Biochemist: The target is an HTH marR-type domain-containing protein, with this sequence: MTSKTTMIQELNQIEARIHQKLRLEFEELFVDELTDKQHIVLDFVERKGGSSPIQIAQQLGITQSAVSQLLNTLEKKEWVRRTINPQNRRELHVELSEKAKTYLENMRKIELAIIEKYYSKLSLEEINTLTSIYTKLDQLIVDQNEGEG

The starting binder is: MEYDRSWAAFMKFYSARSAAYQKLYELRERGRFNPEARRLYDRLLNQDLTYKELSEILDRIEEILRRA

A model of the two together, with the target as the first chain:
Amino acid sequence: MTSKTTMIQELNQIEARIHQKLRLEFEELFVDELTDKQHIVLDFVERKGGSSPIQIAQQLGITQSAVSQLLNTLEKKEWVRRTINPQNRRELHVELSEKAKTYLENMRKIELAIIEKYYSKLSLEEINTLTSIYTKLDQLIVDQNEGEG
Amino acid sequence: MEYDRSWAAFMKFYSARSAAYQKLYELRERGRFNPEARRLYDRLLNQDLTYKELSEILDRIEEILRRA
């Protein structure tokens, strides 16, 4: 195992410890009403300002049958509302409920609290360096489904 | 441009799953991977879980570590 490999493995362990420390500190603020996949669907629909089952299935990399089951559960529990798409009557439009919007706002407040307590203490130079490193890694990793430019 | 989930949600779910896997690996290294640990491992692999369920799994794994 090379020295560089060992150093990267140590960095990964540090990142894992940071996430575990943050999780434990802010655990009491987590509202536990949704599974991980359900949360991903809500975030996606919010970012798109509404979406369709086809777009959601593509985002999650799952079948249309699987997304239909996820949406049935979310709609039954009033996390989302489905209506007929006025531009295409064979397609459903998926929107967040007010309950879902409130939940996602609460999660954003937790994120901001973490940033204000810990990340705001990093210098601008440190933040810029991290951003540059991760941007480089992001560019080196090729998206397998979008082709290469 | 793939959106997964908010950073807070990622940290919440991913770090809990990661901690559970790490502690289950510790049980196996110590020769203490009993049938209950196996069932907890299978749940982590195969189920879409709430944070409460993940936290309960973590608590259970820690109990197994303590008794052994």
């Amino acid at each position: 195992m090379t020295s560089k490999t060992t150093m990267i493995q140590e960095l990964n362990q540090i990142e894992a410890r940071i996430h575990q420390k943050l999780r434990l500190e802010f655990e009491e603020l987590f509202v536990d009403e949704l599974t991980d996949k359900q949360h991903i669907v809500l975030d996606f629909v919010e970012r798109k300002g509404g979406s369709s089952p086809i777009q959601i299935a593509q985002q999650l990399g799952i079948t249309q049958s699987a997304v239909s089951q996820l949406l049935n559960t979310l709609e039954k529990k009033e996390w989302v509302r489905r209506t007929i798409n006025p531009q295409n009557r064979r397609e459903l439009h998926v929107e967040l409920s007010e309950k879902a919007k409130t939940y996602l706002e609460n999660m954003r407040k937790i994120e901001l609290a973490i940033i204000e307590k810990y990340y705001s203490k990093l210098s601008l130079e440190e933040i810029n360096t991290l951003t540059s490193i991760y941007t480089k890694l992001d560019q080196l990793i090729v998206d397998q489904n979008e082709g290469e430019g | 441009m793939e959106y997964d989930r908010s950073w807070a949600a990622f940290m919440k779910f991913y770090s809990a799953r990661s901690a559970a896997y790490q502690k289950l690996y510790e049980l196996r290294e110590r020769g203490r991977f009993n049938p209950e640990a196996r069932r907890l491992y299978d749940r982590l692999l195969n189920q879409d879980l709430t944070y409460k369920e993940l936290s309960e799994i973590l608590d259970r794994i820690e109990e197994i570590l303590r008794r052994a």

Structural biologist: Every structure here, and every verdict on binding, comes from computation rather than experiment.

Biochemist: What do the binder mutations M11I and A19E do?

Structural biologist: Together they are predicted to strengthen binding, so this mutant becomes the template. Both sit in the binder's first helix. Ile11 keeps methionine's contacts with target His19, Leu22 and Arg23, but gives up Phe30. Ala19 hardly reached the target, whereas Glu19 rests against Gln20 and forms a salt bridge with Arg23. That charge pair may be the gain, though neither mutation appears alone.

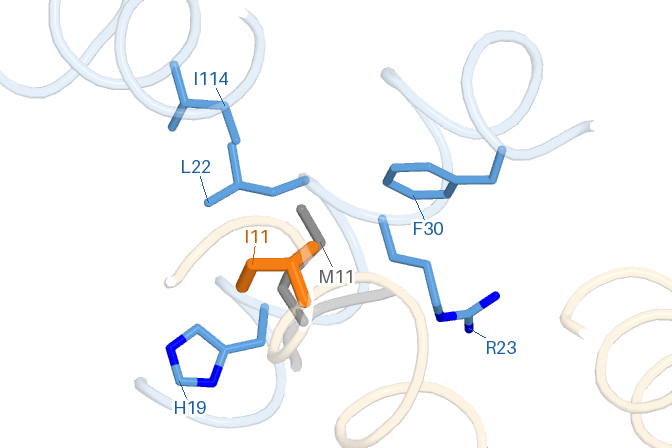
M11I near target His19, Leu22, Arg23 and Phe30, with the old side chain gray, the new one orange and target residues blue. In every panel, a dashed line is a polar contact in that particular model; some don't hold up in repeat predictions, and the text doesn't count them.

Biochemist: What about F10D with K12R?

Structural biologist: That mutant is predicted to bind more weakly. In the first helix, Phe10 lay against target His19, while the small, charged aspartate finds no lasting partner. Arg12 keeps lysine's contacts with target Phe30 and Tyr103 and adds a hydrogen bond to the Val31 backbone, so the lost aromatic contact seems the likelier cost.

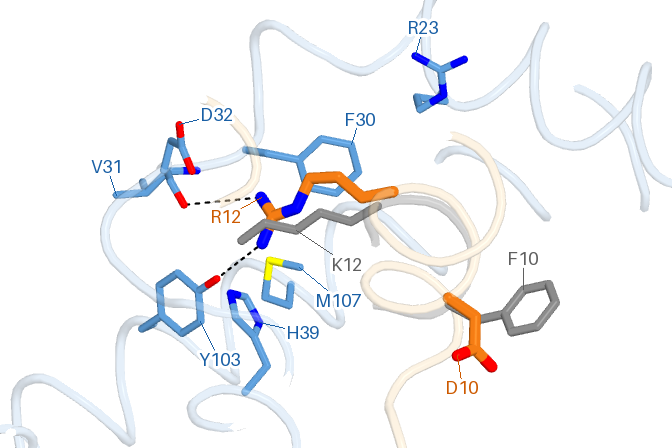
K12R and F10D, with target Phe30, Val31 and Tyr103.

Biochemist: And D4S with A16R?

Structural biologist: They are expected to hurt badly. Asp4, in the binder's opening loop, had a salt bridge with target Arg47 that serine cannot make. In the first helix, Ala16 sat against target Arg23, and arginine there brings two positive charges together. Repulsion could explain why binder Tyr51 also loses its hydrogen bond to Arg23.

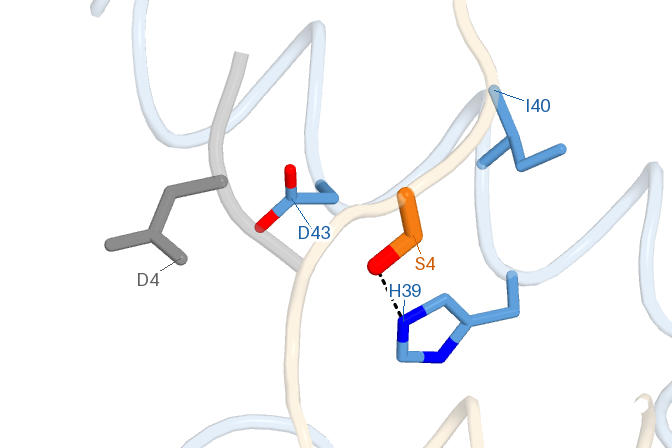
D4S near target His39, Ile40 and Asp43, with the old binder laid onto the new pose.

Biochemist: How does Y3F with A16E fare?

Structural biologist: It is predicted to weaken binding. Glu16 does form a salt bridge with target Arg23. But in the opening loop, Tyr3 leaned on target Ile40 and Gln59, and phenylalanine only grazes Arg47. Binder Trp7 also loses a backbone hydrogen bond to target Glu111. A new salt bridge need not outweigh losses elsewhere.

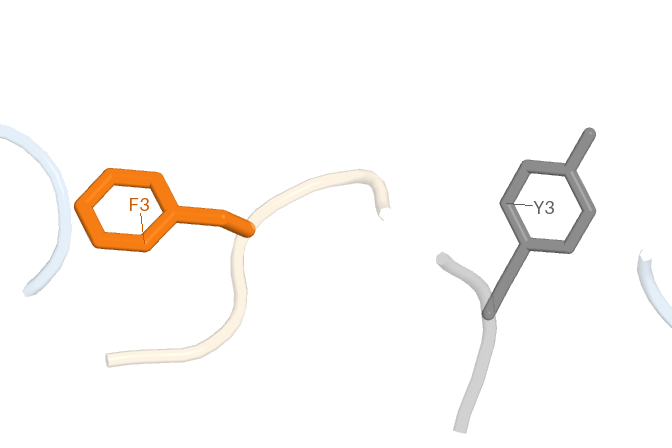
Y3F, with the old binder laid onto the new pose and no target residue close enough to draw.

Biochemist: What happens with M1N and Y51W?

Structural biologist: The pair is predicted to be very damaging. Residue 1 scarcely meets the target in either form. Tyr51, in the binder's third helix, lies against target Arg23, Glu27 and Phe30 and hydrogen-bonds to the charged pair. Tryptophan covers that surface without those bonds, which suggests that the tyrosine hydroxyl matters.

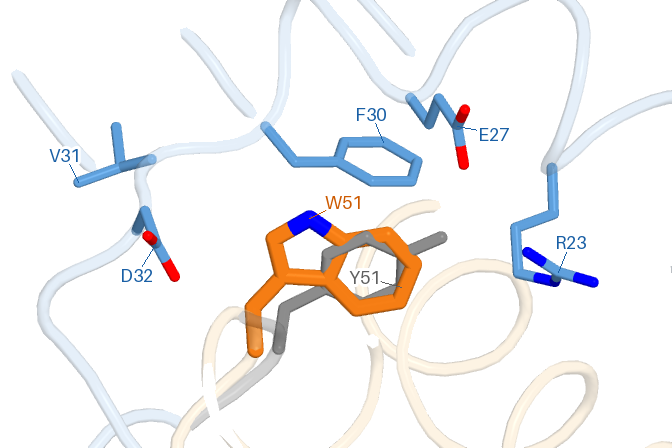
Y51W beside target Arg23, Glu27, Phe30 and Asp32.

Biochemist: And D4N with F13K?

Structural biologist: This mutant is predicted to bind far more weakly, and its position on the target is too uncertain for new contacts to be read. It removes the charge that paired Asp4 with target Arg47, and swaps a first-helix ring lying on target Thr35 and Asp36 for a flexible, charged chain. Either could contribute.

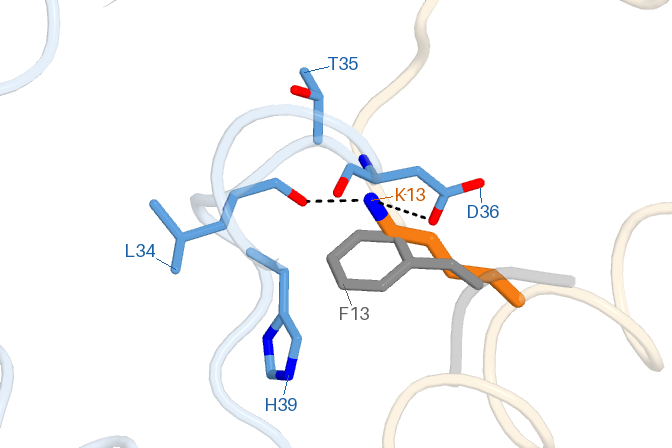
F13K, with target Leu34, Thr35, Asp36 and His39.

Biochemist: What do K12M and S55K do?

Structural biologist: They are predicted to be advantageous, and both join M11I and A19E in the template. Lys12 touched target Phe30 and hydrogen-bonded to Tyr103. Methionine trades that bond for broader packing across Arg23, Phe26, Glu27 and Phe30, and a flexible nonpolar chain plausibly suits those rings. In the third helix, Ser55 only brushed target Glu27, while Lys55 forms a salt bridge with it, despite lying near the like-charged Arg23. The credit cannot be divided between them.

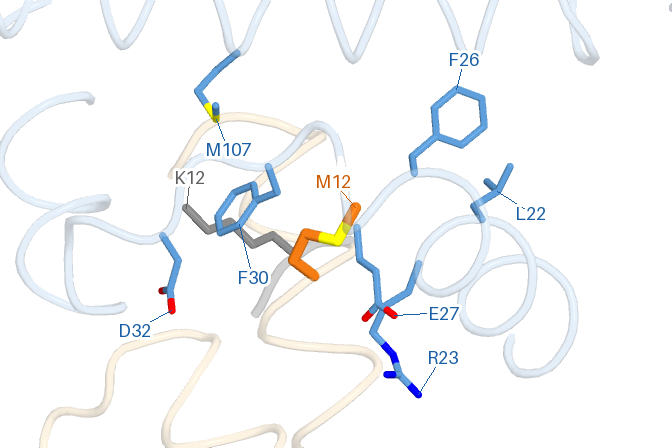
K12M among target Arg23, Phe26, Glu27 and Phe30.

Biochemist: How about D4N with Q47E?

Structural biologist: They are predicted to be tolerated, with no real gain, so the template stays. In this template Asp4 touches target Ile40 and lacks its earlier salt bridge; asparagine moves to Arg47. The binder's own residue 47, in a loop, has no persistent contact either way. Tolerance of D4N here points toward F13K as the earlier problem, though the template has changed.

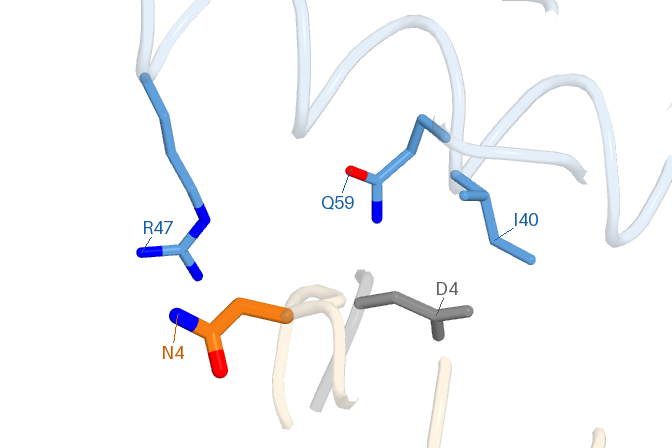
D4N near target Ile40, Arg47 and Gln59.

Biochemist: And D4N with A8V?

Structural biologist: Predicted binding is about the same, and neither is kept. Asn4 only skims the target. In the first helix, Ala8 touches target Ile110, and valine adds Phe30 and Glu111, while the neighboring Trp7 loses target Ile115. There seems to be room for a slightly larger nonpolar group, without a net benefit.

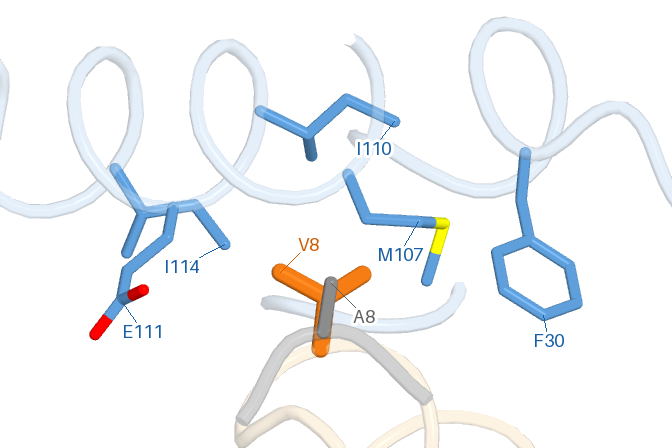
A8V with target Phe30, Ile110 and Glu111.

Biochemist: What comes of W7K with M12W?

Structural biologist: They are predicted to weaken binding sharply. Trp7, at the start of the first helix, covers target Glu111, Ile114, Ile115 and Tyr119. Lysine retains only Glu111, leaving the hydrophobic patch behind. Trp12 keeps methionine's partners and adds target Ile110, so the loss at position 7 is the more visible explanation.

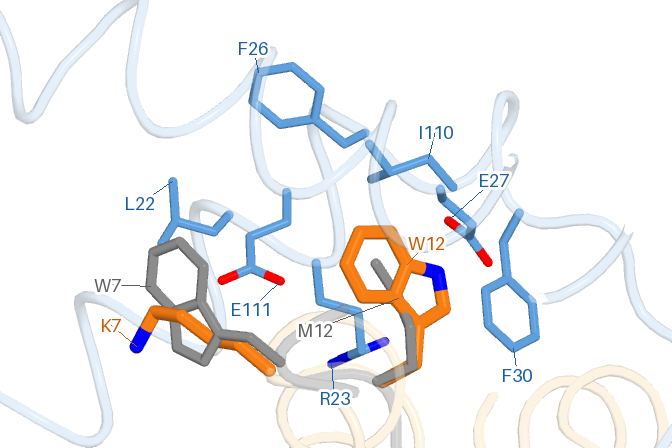
M12W and W7K, with target Phe26, Phe30, Ile110 and Glu111.

Biochemist: And A8S with M12H?

Structural biologist: Those are expected to hurt considerably. Ser8 gains a hydrogen bond to the backbone of target Met107, and His12 bonds to target Arg23 and the Val31 backbone. However, methionine's contacts with Phe26 and Glu27 disappear, and the binder's opening loop lets go of target Ile40 and Asp43. Polar bonds seem a poor exchange on this largely nonpolar surface.

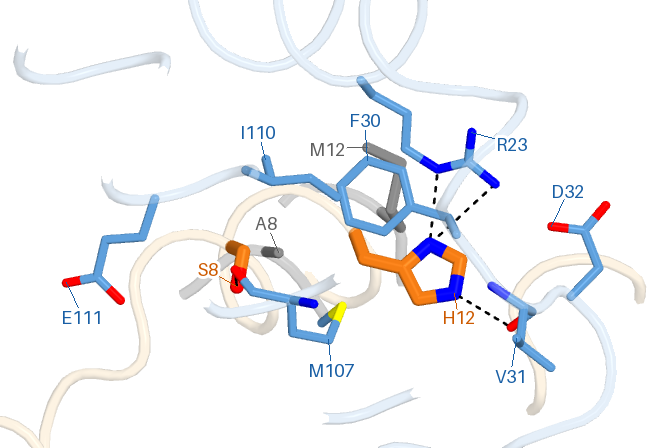
M12H and A8S, with target Arg23, Phe30, Val31 and Met107.

Biochemist: What about S6E with K55E?

Structural biologist: That mutant is predicted to bind much more weakly. In the opening loop, Ser6 made a backbone hydrogen bond to target Asp43. Glu6 gains a salt bridge with target Arg108, but sits near the acidic Asp43 and Glu46. Glu55, meanwhile, turns the salt bridge with target Glu27 into a meeting of like charges. Repulsion at both sites is a reasonable reading.

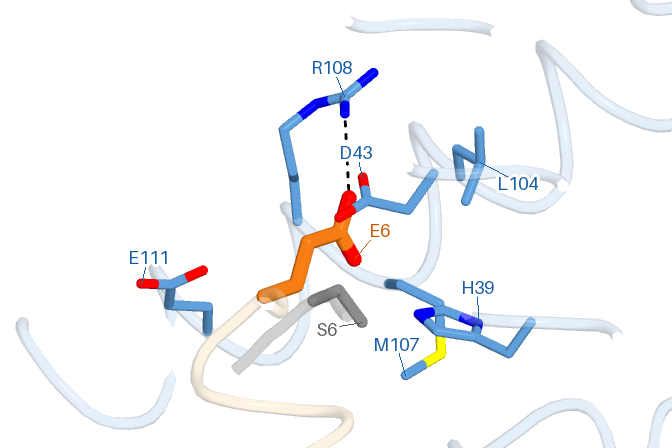
S6E near target Asp43, Met107 and Arg108.

Biochemist: How do A9H and A16D fare?

Structural biologist: They are predicted to be highly damaging. Ala9, in the first helix, fits against target Phe30 and His39; histidine gains a hydrogen bond to Asp36 but loses Phe30. Asp16 forms a salt bridge with target Arg23. Yet binder Met12 loses target Phe26, and Phe13 loses Thr35 and His39, so the larger side chains may disturb the helix's close fit.

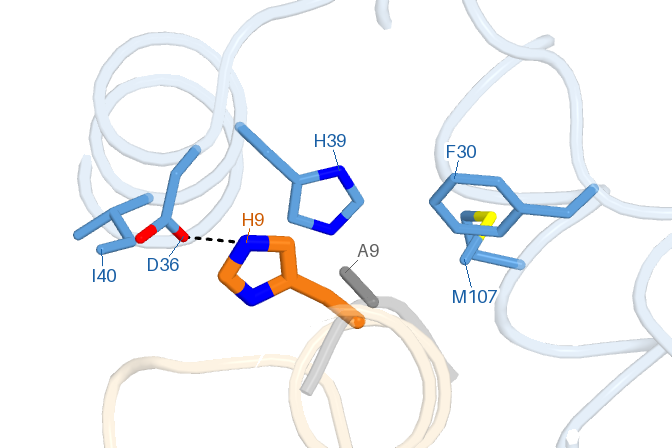
A9H beside target Phe30, Asp36 and His39.

Biochemist: And A8N with E19A?

Structural biologist: The combination is expected to hurt. Returning to Ala19 removes a salt bridge with target Arg23. Asn8 keeps target Ile110 and adds Met107, but places a polar amide against nonpolar side chains, while binder Trp7 and Met12 lose target Ile115 and Phe26, respectively. Either mutation could be responsible.

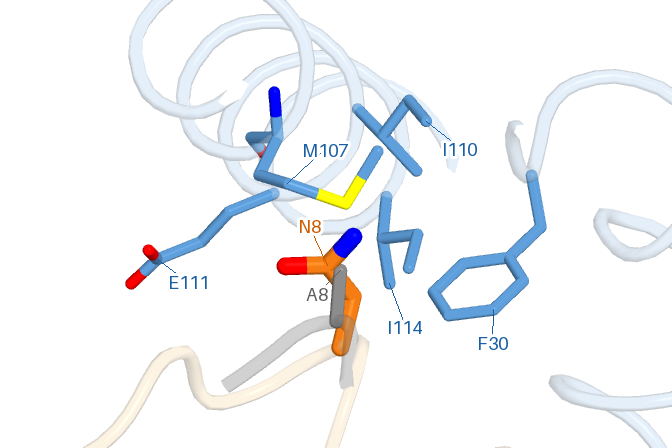
A8N near target Met107, Ile110 and Glu111.

Biochemist: What do S15T and E19N do?

Structural biologist: They are predicted to weaken binding. In the first helix, Thr15 preserves serine's contact with target His19 and its hydrogen bond to Arg23, though it no longer nestles against that arginine. Neutral Asn19 only brushes target Gln20 and Arg23. The missing salt bridge is again a plausible cost.

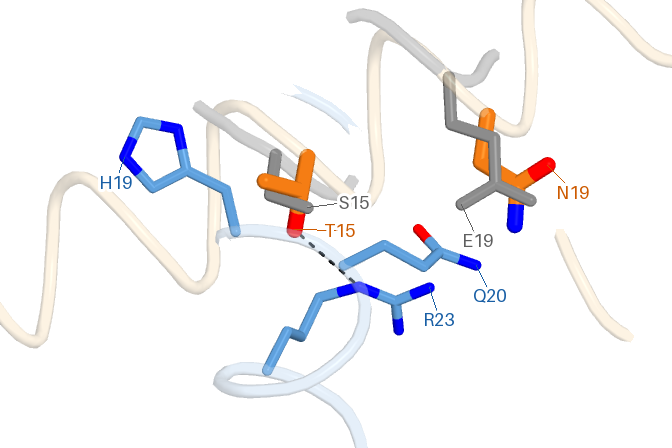
S15T and E19N, with target His19, Gln20 and Arg23.

Biochemist: And F13I with E19K?

Structural biologist: This mutant is predicted to bind more weakly. Isoleucine keeps phenylalanine's contacts with target Phe30, Asp36 and His39, but misses Thr35. Lys19 hydrogen-bonds to target Gln20 instead of pairing with Arg23, and binder Lys55 loses its salt bridge with target Glu27. Each replacement of Glu19 so far fits a preference for negative charge there, although each comes with another mutation.

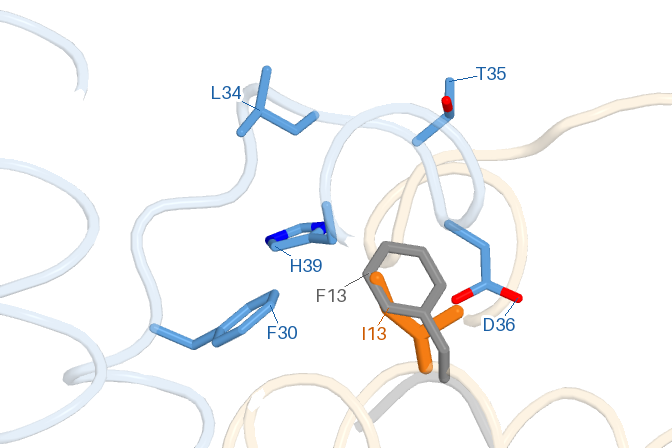
F13I among target Phe30, Thr35, Asp36 and His39.

Biochemist: What happens with W7H and Y51K?

Structural biologist: They are predicted to be severely damaging. The smaller, more polar His7 makes only glancing contacts and loses target Ile114 and Ile115. Lys51 forms a salt bridge with target Asp32 and stays against Glu27 and Phe30, but abandons Arg23. Both changes remove a broad aromatic face, which the new charge pair apparently cannot replace.

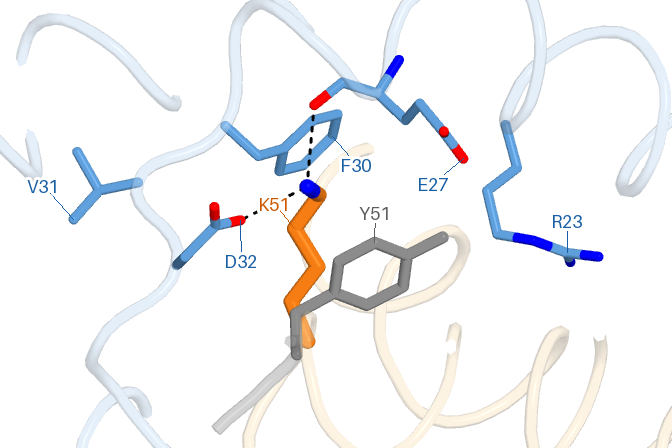
Y51K near target Arg23, Glu27, Phe30 and Asp32.

Biochemist: How about M12L with A16Q?

Structural biologist: The pair is predicted to weaken binding greatly. Leucine is nonpolar too, but it is branched and misses target Phe26. Gln16 still touches target Arg23, while binder Ser15 loses its packing against that arginine and Tyr51 its hydrogen bond. Crowding around Arg23 is possible, but these modest contact changes don't fully explain so large a drop.

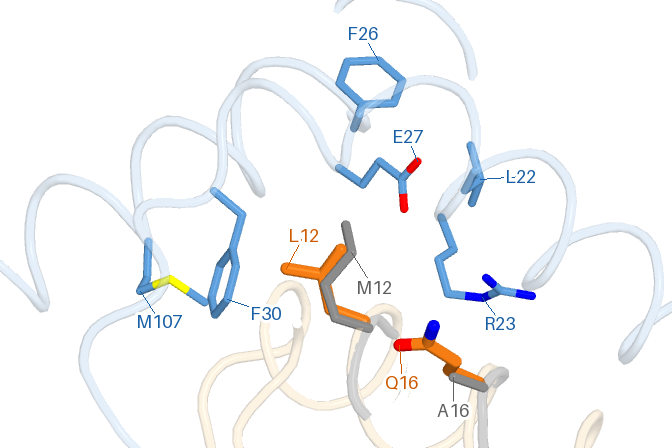
M12L and A16Q, with target Arg23, Phe26, Glu27 and Phe30.

Biochemist: And D4E with W7L?

Structural biologist: They are predicted to be tolerated, with binding about unchanged, so the template stands. Glu4 leaves target Ile40 and only grazes Asp43 and Arg47. Leu7 loses target Ile115 but keeps Glu111, Ile114 and Tyr119, and adds a backbone hydrogen bond to Glu111. Set beside lysine and histidine, this suggests that position 7 needs hydrophobic bulk more than a ring.

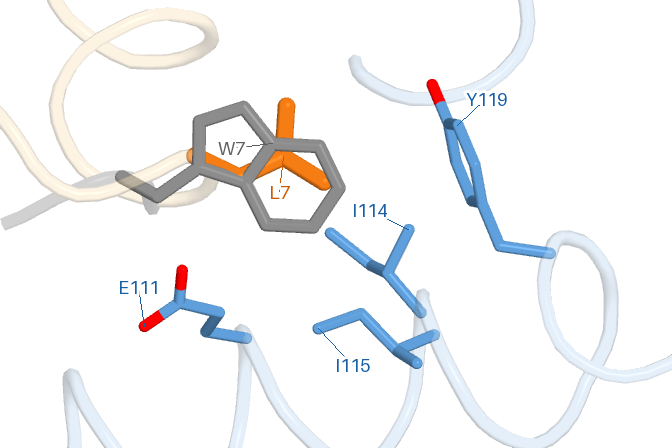
W7L with target Glu111, Ile114, Ile115 and Tyr119.

Biochemist: Which design is best overall?

Structural biologist: The one carrying M11I, K12M, A19E and S55K. It is predicted to bind far more tightly than the starting design, with a confidently modelled interface. Its sequence is: MEYDRSWAAFIMFYSARSEAYQKLYELRERGRFNPEARRLYDRLLNQDLTYKELKEILDRIEEILRRA

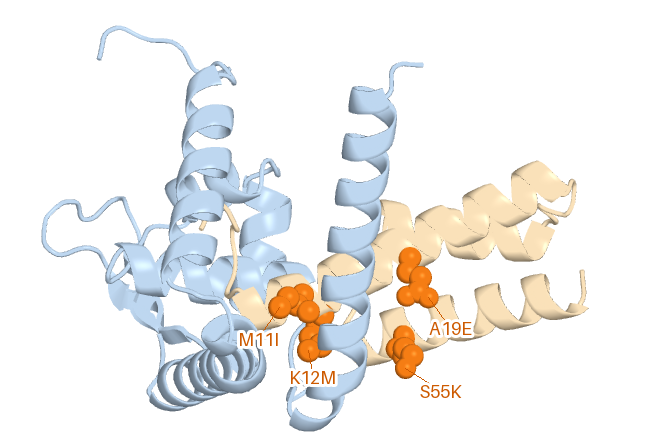
The final complex, with the target pale blue, the binder pale orange and side chains that differ from the start as orange spheres.

Biochemist: So what does this target want from a binder?

Structural biologist: Because the mutations come in pairs, the preferences at single positions are inferences. The predictions favor a nonpolar face on the first helix: tryptophan or leucine at 7 against target Ile114 and Tyr119, isoleucine at 11 against Leu22, methionine at 12 across Phe26 and Phe30, and phenylalanine at 13 by Thr35 and His39. Small residues suit the places between them, with alanine or valine at 8 and alanine at 9 and 16.

Around target Arg23 and Glu27, they favor complementary polar groups: binder Glu19 and Ser15 for the arginine, Lys55 for the glutamate, and Tyr51 hydrogen-bonding to both. Binder Asp48 also holds target Thr35 and Lys37, though it is never varied, while position 4 accepts asparagine or glutamate.

The predictions argue against polar or charged replacements on the nonpolar face, acids at 6 and 55 near the target's own acids, and larger side chains at 16, whatever their charge. They also disfavor gaining a hydrogen bond or salt bridge at the expense of existing packing.